The target, a BrnT family toxin from the Microgenomates group, reads: MGLSGKLVWDEWNKKHIKKHQVTVAEVEEVYNSKVITKQSYLGRTIILGRAKNGRLLTIIVSTEKQKQPYTVSARDMSKKERRYYYEQTQTHKTI
The starting binder, an antibody Fv with its VH and VL chains, reads: VH: EVKLEESGGGLVQPGGSMKLSCATSGFTFSNSLIDWVRQSPEKGLEWVAEINQIEGTIATYYAESVKGRFTISRDDSKRRVYLQMNTLRAEDTGIYYCTGISPSILVISYWGQGTLVTVSA VL: DVVMTQTPLSLPVSLGNQASISCRSSQSVYDLLFGNELHWYLQKPGQSPKLLIYKVSNRYSGVPDRFSGSGSGTDFTLKISRVEAEDLGVYFCSQGYTNPNTFGSGTKLEIK

Here is the predicted structure of the unmutated complex.
């Protein structure tokens, strides 16, 4: 079940993702594309997806107090996240 | 069944070079994700290097202790992974294991038998 | 690097008795996507390590149910409810949370 609603931005989270060289535009591209999502134990949703230029991003959103998805963080996928994303997005066929 | 078989170990002097090979078989997943882990009495188990393929791109990763001296590579037609070890030091002595990560759990799940590398004057 | 500290380093035990091995990590190994990335390996004499327990408490294929794992945060425990001769060897914990992945120094299980 995917997230819906408009991403919430403020000056703090814009500054935060800039630390990872990620732009709001890139996050919005991924959020509005076909993504892999996983609901976290801490009430957050982890979003894995690809920006239009091919960049692989991990986006963390929270919906606790705001009802709208607040972008907590966004960064390049880790090595392990990229392998997971690859495995989840490839049809694994046993021949 | 996944099988990993290391070869190429032996005795070598400090400053020397050695090339390890890992033969792989038994594909229920891509064999593009292979790690080398070594074991010594002094340092125990220590991750060394990884070669993996993500989205058609081969990526390599190295422990800080071996960067610039070791090179991991692959030959897909032979289903082999190699570890070229240059400028060897006494602290590189150990048993070198070729290992594989299970894609369903993303944890090192397969280990070869190991090949001994001894770096001694 | 995350330091994995195991206790005890040597564990003599009588056959049929319970064994308990502790692993402590120098920081949390909890990943928001993957959970607690704490794993246990057994290296029997003359053999390579083999995966025993992954992600704290999940037994790998073929592992008897006398093996169990528990813990969270930085403190983890492996228990063997009734030690058998084939359980002898060195047990390692490892973390898969951050790079480089690291291993504990090992706990040698031996029969009294």
């Amino acid at each position: 079940m995917g997230l819906s609603g408009k991403l919430v931005w403020d000056e703090w989270n814009k500054k935060h993702i800039k630390k990872h060289q990620v732009t709001v535009a890139e996050v919005e591209e991924v959020y509005n594309s076909k993504v892999i999502t996983k609901q976290s134990y801490l009430g957050r949703t982890i979003i894995l997806g690809r920006a239009k230029n091919g960049r692989l991003l991990t986006i963390i959103v929270s919906t606790e107090k705001q009802k709208q998805p607040y972008t907590v963080s966004a960064r390049d996928m880790s090595k392990k996240e990229r392998r997971y994303y690859y495995e989840q997005t490839q049809t694994h066929k046993t021949i | 069944e996944v099988k990993l078989e290391e070869s190429g170990g032996g005795l070598v002097q400090p400053g020397g070079s050695m090339k390890l090979s890992c033969a792989t078989s038994g594909f229920t997943f891509s064999n593009s994700l292979i790690d080398w882990v070594r074991q010594s009495p002094e340092k125990g188990l220590e991750w060394v290097a990884e070669i993996n393929q993500i989205e058609g791109t081969i990526a390599t990763y190295y422990a800080e202790s071996v960067k610039g001296r070791f090179t991991i590579s692959r030959d897909d037609s032979k289903r082999r992974v190699y570890l070229q070890m240059n400028t060897l030091r006494a602290e590189d002595t150990g048993i070198y294991y070729c290992t594989g990560i299970s894609p369903s759990i993303l944890v090192i799940s397969y280990w070869g038998q190991g090949t001994l590398v001894t770096v001694s004057a | 690097d995350v330091v994995m500290t195991q206790t005890p380093l040597s564990l003599p035990v009588s056959l049929g008795n319970q064994a308990s091995i502790s692993c402590r990590s120098s920081q949390s190994v909890y990943d928001l996507l993957f959970g607690n990335e704490l794993h246990w390996y057994l290296q029997k004499p003359g053999q390579s390590p083999k995966l025993l327990i992954y992600k704290v408490s999940n037994r790998y294929s073929g592992v008897p149910d006398r093996f169990s794992g528990s813990g969270s945060g930085t403190d983890f425990t492996l228990k063997i409810s009734r030690v058998e001769a084939e359980d002898l060897g060195v047990y390692f914990c490892s973390q898969g949370y951050t790079n480089p992945n690291t291993f504990g120094s090992g706990t040698k299980l031996e029969i009294k």

Residues are numbered straight along each chain as shown. BrnT proteins are the toxin halves of bacterial toxin–antitoxin pairs. Everything here, shapes and binding outcomes alike, is computed from modelled complexes; nothing is measured.

What does the binder face? Mostly positive charge. The target's helices offer K79, K80, R82 and R83, with E81, Y84, Y86 and E87 among them. Beside them lie a strand region with K38, S40, R44 and I46, a loop with Y41 and L42, and the chain's end, where T94 and I95 sit. In the starting model, VH E50 forms a salt bridge with K79 and VL E37 one with K80. VH L106 packs against K80, R83 and Y84, while VL L32, L33 and F34 cover the strand side and part of the helix.

Which direction does the predicted affinity for the target move with Y30F+L32E, both in CDR-L1 of VL? Upward, and this variant becomes the current lead. Y30 makes only slight contact with S40 and Y41; F30 packs on Y41 and L42. L32 packs on L42 and I46; E32 keeps that packing and adds a hydrogen bond to S40 and a salt bridge with R44. An acid beside an arginine is a likely part of the gain, though the two mutations arrive together.

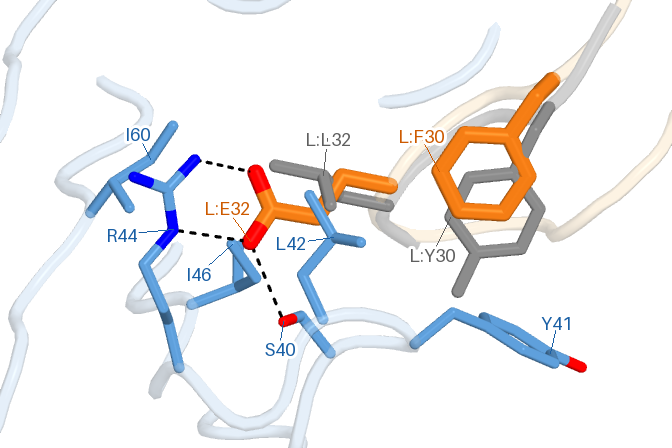
VL Y30F and L32E near the target's S40, Y41, L42, R44, I46 and I60, with old side chains in gray, new ones in orange and target residues in blue. Each close-up shows one of several predicted models, with close polar atoms joined by dashes; a bond that most other predictions lack is treated as absent in the text.

What's the predicted verdict on E50L+I54P+P103E in VH with F30I in VL? Strongly unfavorable: much weaker binding, so the lead stays. In the lead, E50 pairs with K79, I54 packs on R82, R83 and Y86, P103 rests on E87, and F30 covers Y41 and L42. The variant yields no pose worth trusting, so its new contacts can't be read. One plausible cost is E50L, since leucine has no charge to offer a lysine.

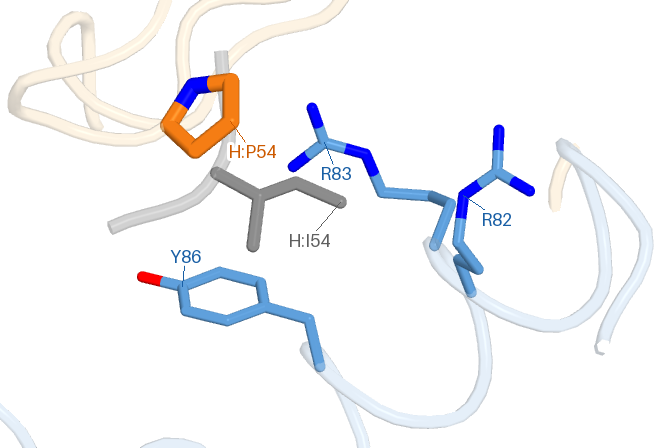
VH I54P near the target's R82, R83 and Y86, with the variant laid onto the earlier design's pose.

With Q53K+P103G in VH and E37D+G96D in VL, does the binder become less sticky toward the target? Yes, far less sticky, by prediction, and the lead holds. The VL side looks healthy: D37 keeps the salt bridge with K80, and D96, in CDR-L3, adds another. On VH, Q53 in CDR-H2 loses its backbone hydrogen bond to R83, and G103 in CDR-H3 only grazes E87, where P103 packs. The whole pose shifts, and S32 and N52 also lose hydrogen bonds to R83. Bringing a lysine into such a basic neighborhood may contribute.

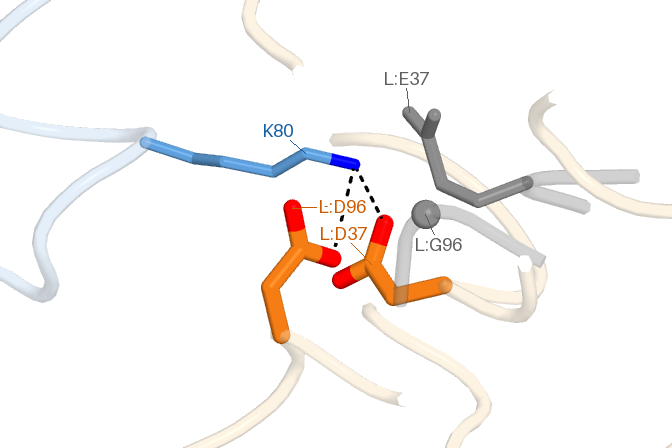
VL E37D and G96D near the target's K80.

Which way does predicted affinity go with L106M in VH and F34A+G35E+N99I in VL? Sharply downward; the lead is unchanged. L106, in CDR-H3, packs on K80, R83 and Y84, and F34, in CDR-L1, packs on K80, E81 and Y84. G35 merely brushes Y41, while N99 in CDR-L3 hydrogen-bonds to K79. The model settles on no dependable pose, so no single loss can be blamed. Still, alanine is much smaller than phenylalanine and probably covers less of the helix.

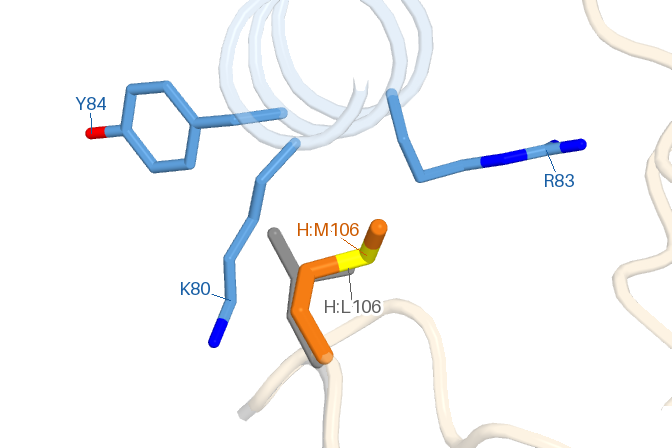
VH L106M near the target's K80, R83 and Y84, with the variant laid onto the earlier design's pose.

And the verdict on L33I+N52E+P103G in VH with E37L in VL? Favorable: stronger predicted binding, and a new current lead. L33, in CDR-H1, scarcely meets R83; I33 packs on R83 and T94 and shares a backbone hydrogen bond with I95. N52 hydrogen-bonds to R83, whereas E52 forms salt bridges with R82 and R83. G103 gives up P103's packing on E87 but gains a backbone hydrogen bond with T94. VL L37 loses the salt bridge with K80, yet still packs on it. The new acid facing two arginines plausibly helps, but the group shares the credit.

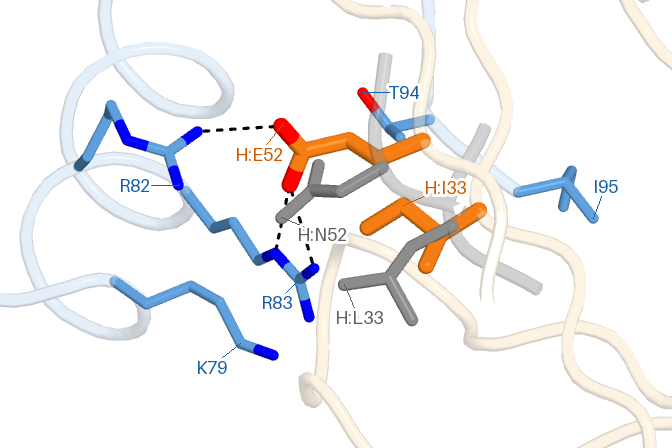
VH N52E and L33I near the target's K79, R82, R83, T94 and I95.

Take I54V+G100L in VH and F30V+G96S in VL: does the binder lose stickiness? Yes, a great deal, the model predicts, and the lead remains. V54 keeps I54's packing on Y86 but drops T94. L100, in CDR-H3, finds no lasting contact, and V30 loses F30's hold on Y41 and L42. S96 stays as marginal to K80 as G96. Elsewhere, E52 loses R82, although VL D31 gains a salt bridge with K80. Valine's smaller side chain may simply reach less at both 54 and 30.

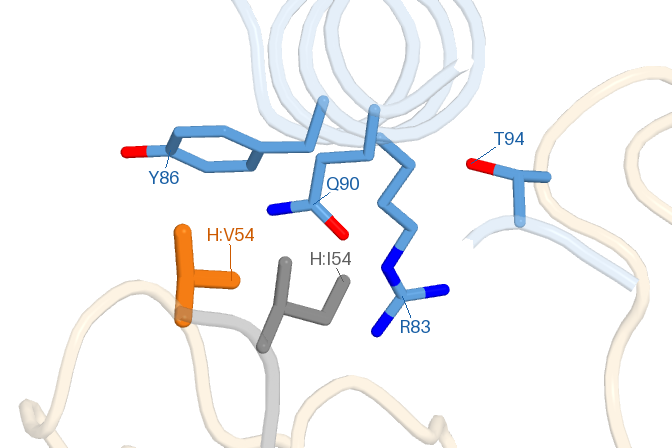
VH I54V near the target's R83, Y86, Q90 and T94.

Where does predicted affinity move with I101T+G103P in VH and E32L+Y97L in VL? Down, and by a large margin; the lead stands. L32 still packs on S40, L42 and I46 and keeps the backbone hydrogen bond with Y41, but the salt bridge with R44 and the hydrogen bond to S40 are gone. P103 loses the backbone hydrogen bond with T94, and T101 gives up I101's light touches on R83, T94 and I95. L97 keeps its backbone hydrogen bond to K80, so that position explains little. Leucine's lack of charge opposite R44 is a reasonable suspect.

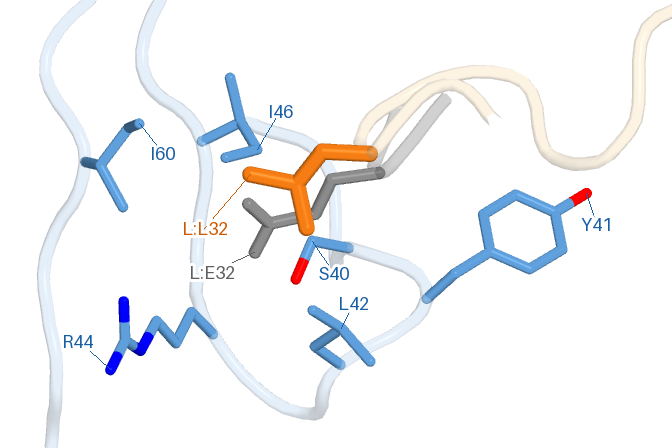
VL E32L near the target's S40, Y41, L42, R44, I46 and I60.

What does the model make of I33V+I101T in VH with D31T+N99R in VL? It is unfavorable: far weaker predicted binding, with no change of lead. V33 still packs on R83 but loses both T94 and the backbone hydrogen bond with I95. T101 and T31 make no stable contact, where I101 and D31 made faint ones. R99 sits near the target's R83, and E50 and E52 each lose a salt bridge with an arginine. Like charges repel, so R99 probably hurts, but it isn't tested alone.

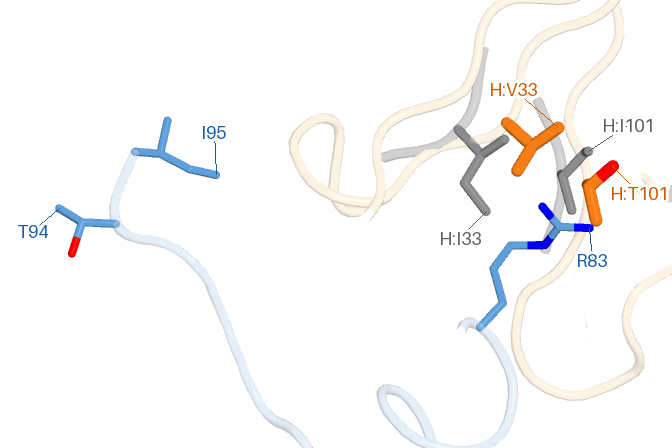
VH I33V and I101T near the target's R83, T94 and I95.

If VH takes I33L and VL takes F30Y, is the binder less sticky? Yes, much less so in the prediction, and the lead keeps its place. Yet L33 retains the listed contacts of I33: packing on R83 and T94, and the backbone hydrogen bond with I95. Y30 still packs on Y41 but loses L42, and neighboring E32 loses its backbone hydrogen bond with Y41. D31 even gains a salt bridge with K80. These contacts don't account for so large a drop.

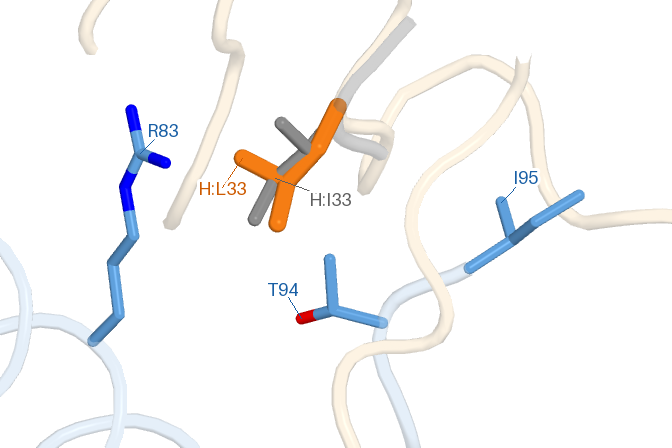
VH I33L near the target's R83, T94 and I95.

Which direction for S32A+E50Y+L106F in VH and G96N in VL? Steeply downward in predicted affinity, so the lead carries on. E50 holds salt bridges with K79 and R83; Y50 has only a glancing contact with K79. F106 keeps Y84 but trades R83 for E87. A32 touches T94 and I95 as lightly as S32 did, and N96 gains a backbone hydrogen bond to K80. Losing the negative charge at 50 is a likely cost, though other VH contacts with T94 vanish too.

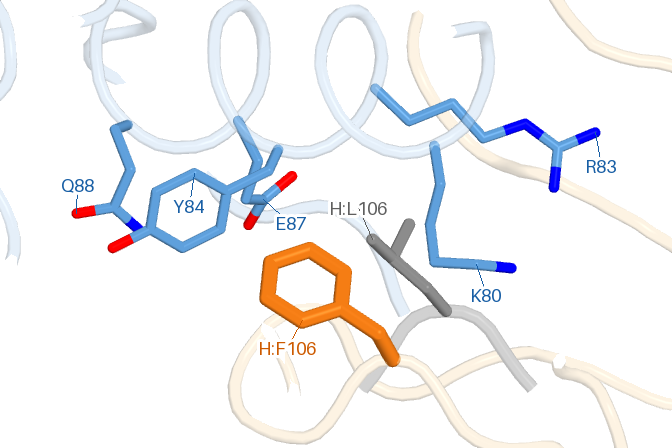
VH L106F near the target's K80, R83, Y84, E87 and Q88.

What's the verdict on I33L+L106A in VH with L33H+F34V in VL? Unfavorable again, with much weaker binding predicted; the lead is untouched. Before the change, VH I33 packs on R83 and T94, L106 on R83 and Y84, VL L33 on K38 and I46, and F34 on K80, E81 and Y84. Afterward the model offers no reliable placement, so the contacts can't apportion blame. Shrinking L106 to alanine and F34 to valine plausibly leaves less surface to bury.

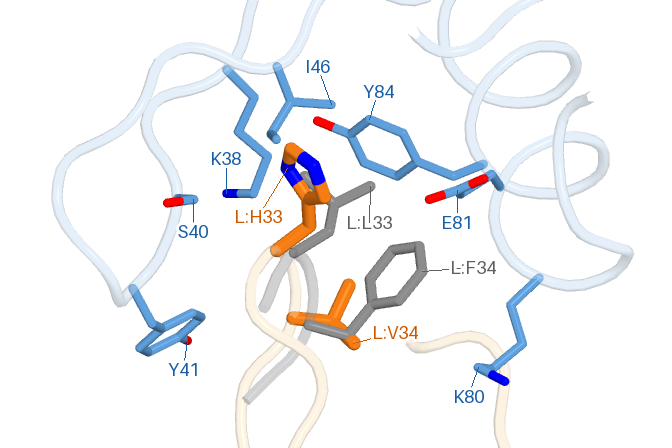
VL L33H and F34V near the target's K38, S40, Y41, I46, K80, E81 and Y84, with the variant laid onto the earlier design's pose.

With I101L in VH and L33V+G96D+N99D in VL, does the binder become less sticky? No, it becomes stickier, by prediction, and takes over as the current lead. D96 forms a salt bridge with K80 and D99 one with K79, where G96 and N99 had only faint contact. V33 keeps L33's packing on K38 and I46 and adds E81. L101 remains a marginal contact, while VH L106 gains a backbone hydrogen bond to K80 and packs on it. Two new acids opposite two lysines make a sensible explanation, though not an isolated one.

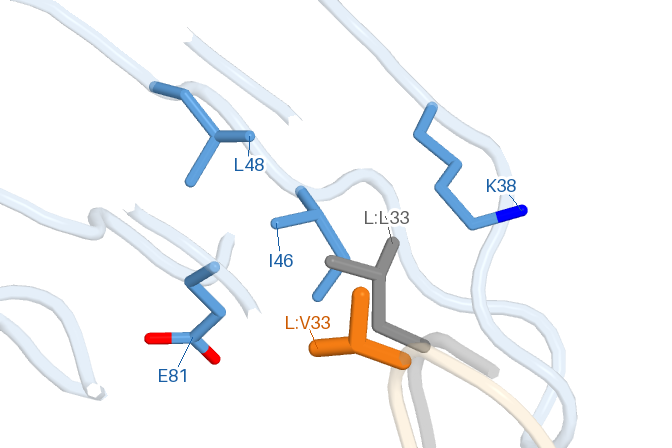
VL L33V near the target's K38, I46, L48 and E81.

Where does E50W in VH with F30V+E32Q+F34Y in VL send the predicted affinity? Far downward; the lead is kept. At stake are E50's salt bridges with K79 and R83, E32's with R44, F30's packing on Y41 and L42, and F34's on K38, K80, E81 and Y84. No trustworthy pose emerges to show what replaces them. Tryptophan and glutamine are both uncharged, so losing two acids in a basic site may well matter.

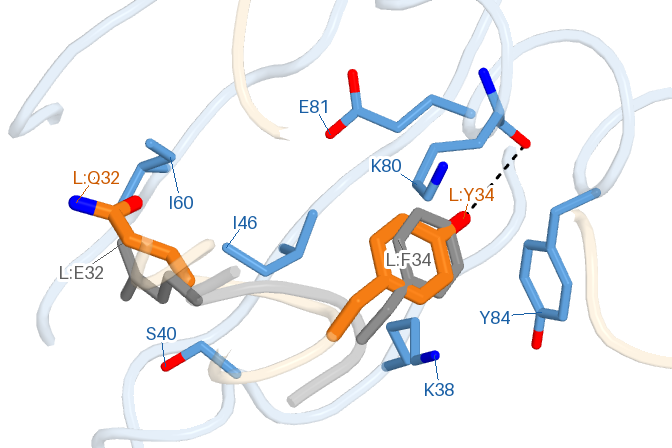
VL E32Q and F34Y near the target's K38, S40, I46, I60, K80, E81 and Y84.

And I33Y+E52R+S102W in VH with D99R in VL? The predicted verdict is unfavorable, with binding much weaker, and the lead stays put. I33 packs on R83 and T94, E52 pairs with R82 and R83, S102 shares a backbone hydrogen bond with I95, and D99 pairs with K79. The variant's own pose is too uncertain to interpret. But two acids become arginines facing basic residues, and repulsion is the natural inference.

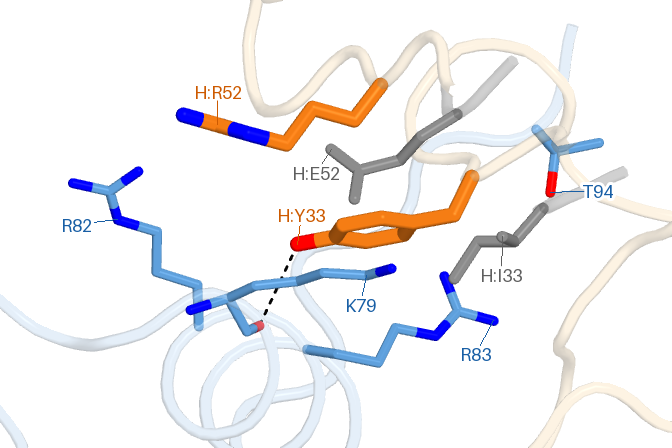
VH I33Y and E52R near the target's K79, R82, R83 and T94.

Now F27W+S32Y+Y110R in VH and L37Y in VL: is the binder less sticky? Yes, less sticky, the model predicts, and the lead survives. F27 and Y110 both pack on the target's I95; W27 and R110 find no steady partner, nor does Y32. S102 and G103 also lose their backbone hydrogen bonds with I95. Y37 packs on K80 just as L37 does, so the visible damage lies on VH. Charged arginine is a poor match for greasy I95.

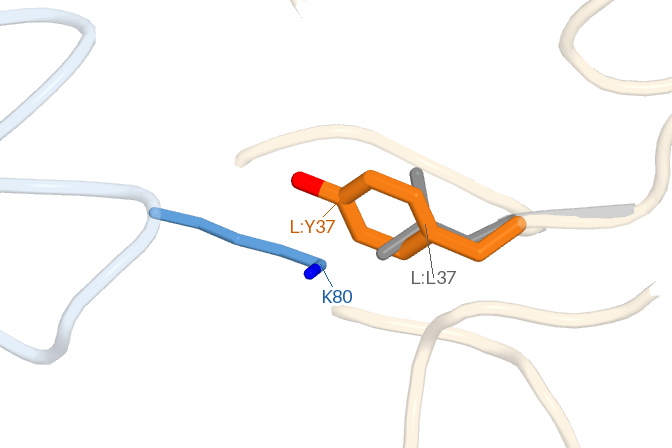
VL L37Y near the target's K80.

So which design finishes best? The lead carrying I101L in VH and L33V+G96D+N99D in VL, on top of the earlier gains, with far stronger predicted binding than the start: VH: EVKLEESGGGLVQPGGSMKLSCATSGFTFSNSIIDWVRQSPEKGLEWVAEIEQIEGTIATYYAESVKGRFTISRDDSKRRVYLQMNTLRAEDTGIYYCTGLSGSILVISYWGQGTLVTVSA VL: DVVMTQTPLSLPVSLGNQASISCRSSQSVFDEVFGNLLHWYLQKPGQSPKLLIYKVSNRYSGVPDRFSGSGSGTDFTLKISRVEAEDLGVYFCSQDYTDPNTFGSGTKLEIK

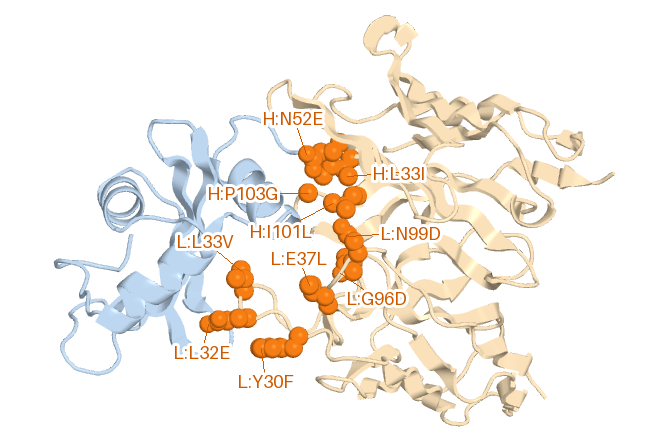
The whole final complex, with the target in pale blue, the binder in pale orange and the side chains that differ from the start as orange spheres.

What, then, does this target want from a binder? The predictions favor acids facing its basic patch: VH E50 toward K79 and R83, VH E52 toward R82 and R83, VL E32 toward R44, VL D96 toward K80 and VL D99 toward K79. Every variant that replaces E50, or removes an acid from 52, 32 or 99 once it is there, falls well behind. Not every acid is needed, though: E37L sits in a winning group, and G96D appears in both a losing and a winning one.

Between the charges, the predictions favor well-fitted greasy side chains: I33, I54 and L106 in VH, and F30, V33 and F34 in VL. Swaps away from these, even to close relatives, all occur in losing variants, but always in company, so the fault at any one position is unproven. Around I95, F27 and Y110 look worth keeping, and G103 allows backbone hydrogen bonds there and at T94, though P103G also appears in a losing group.

What should a designer avoid? Above all, added positive charge: lysine at VH 53 and arginine at VH 52, VH 110 or VL 99 all accompany weaker predictions. Be wary, too, of trimming the aromatics at VL 30 and 34, and of trusting a tidy contact list, since I33L+F30Y keeps most of its contacts and still falls far behind.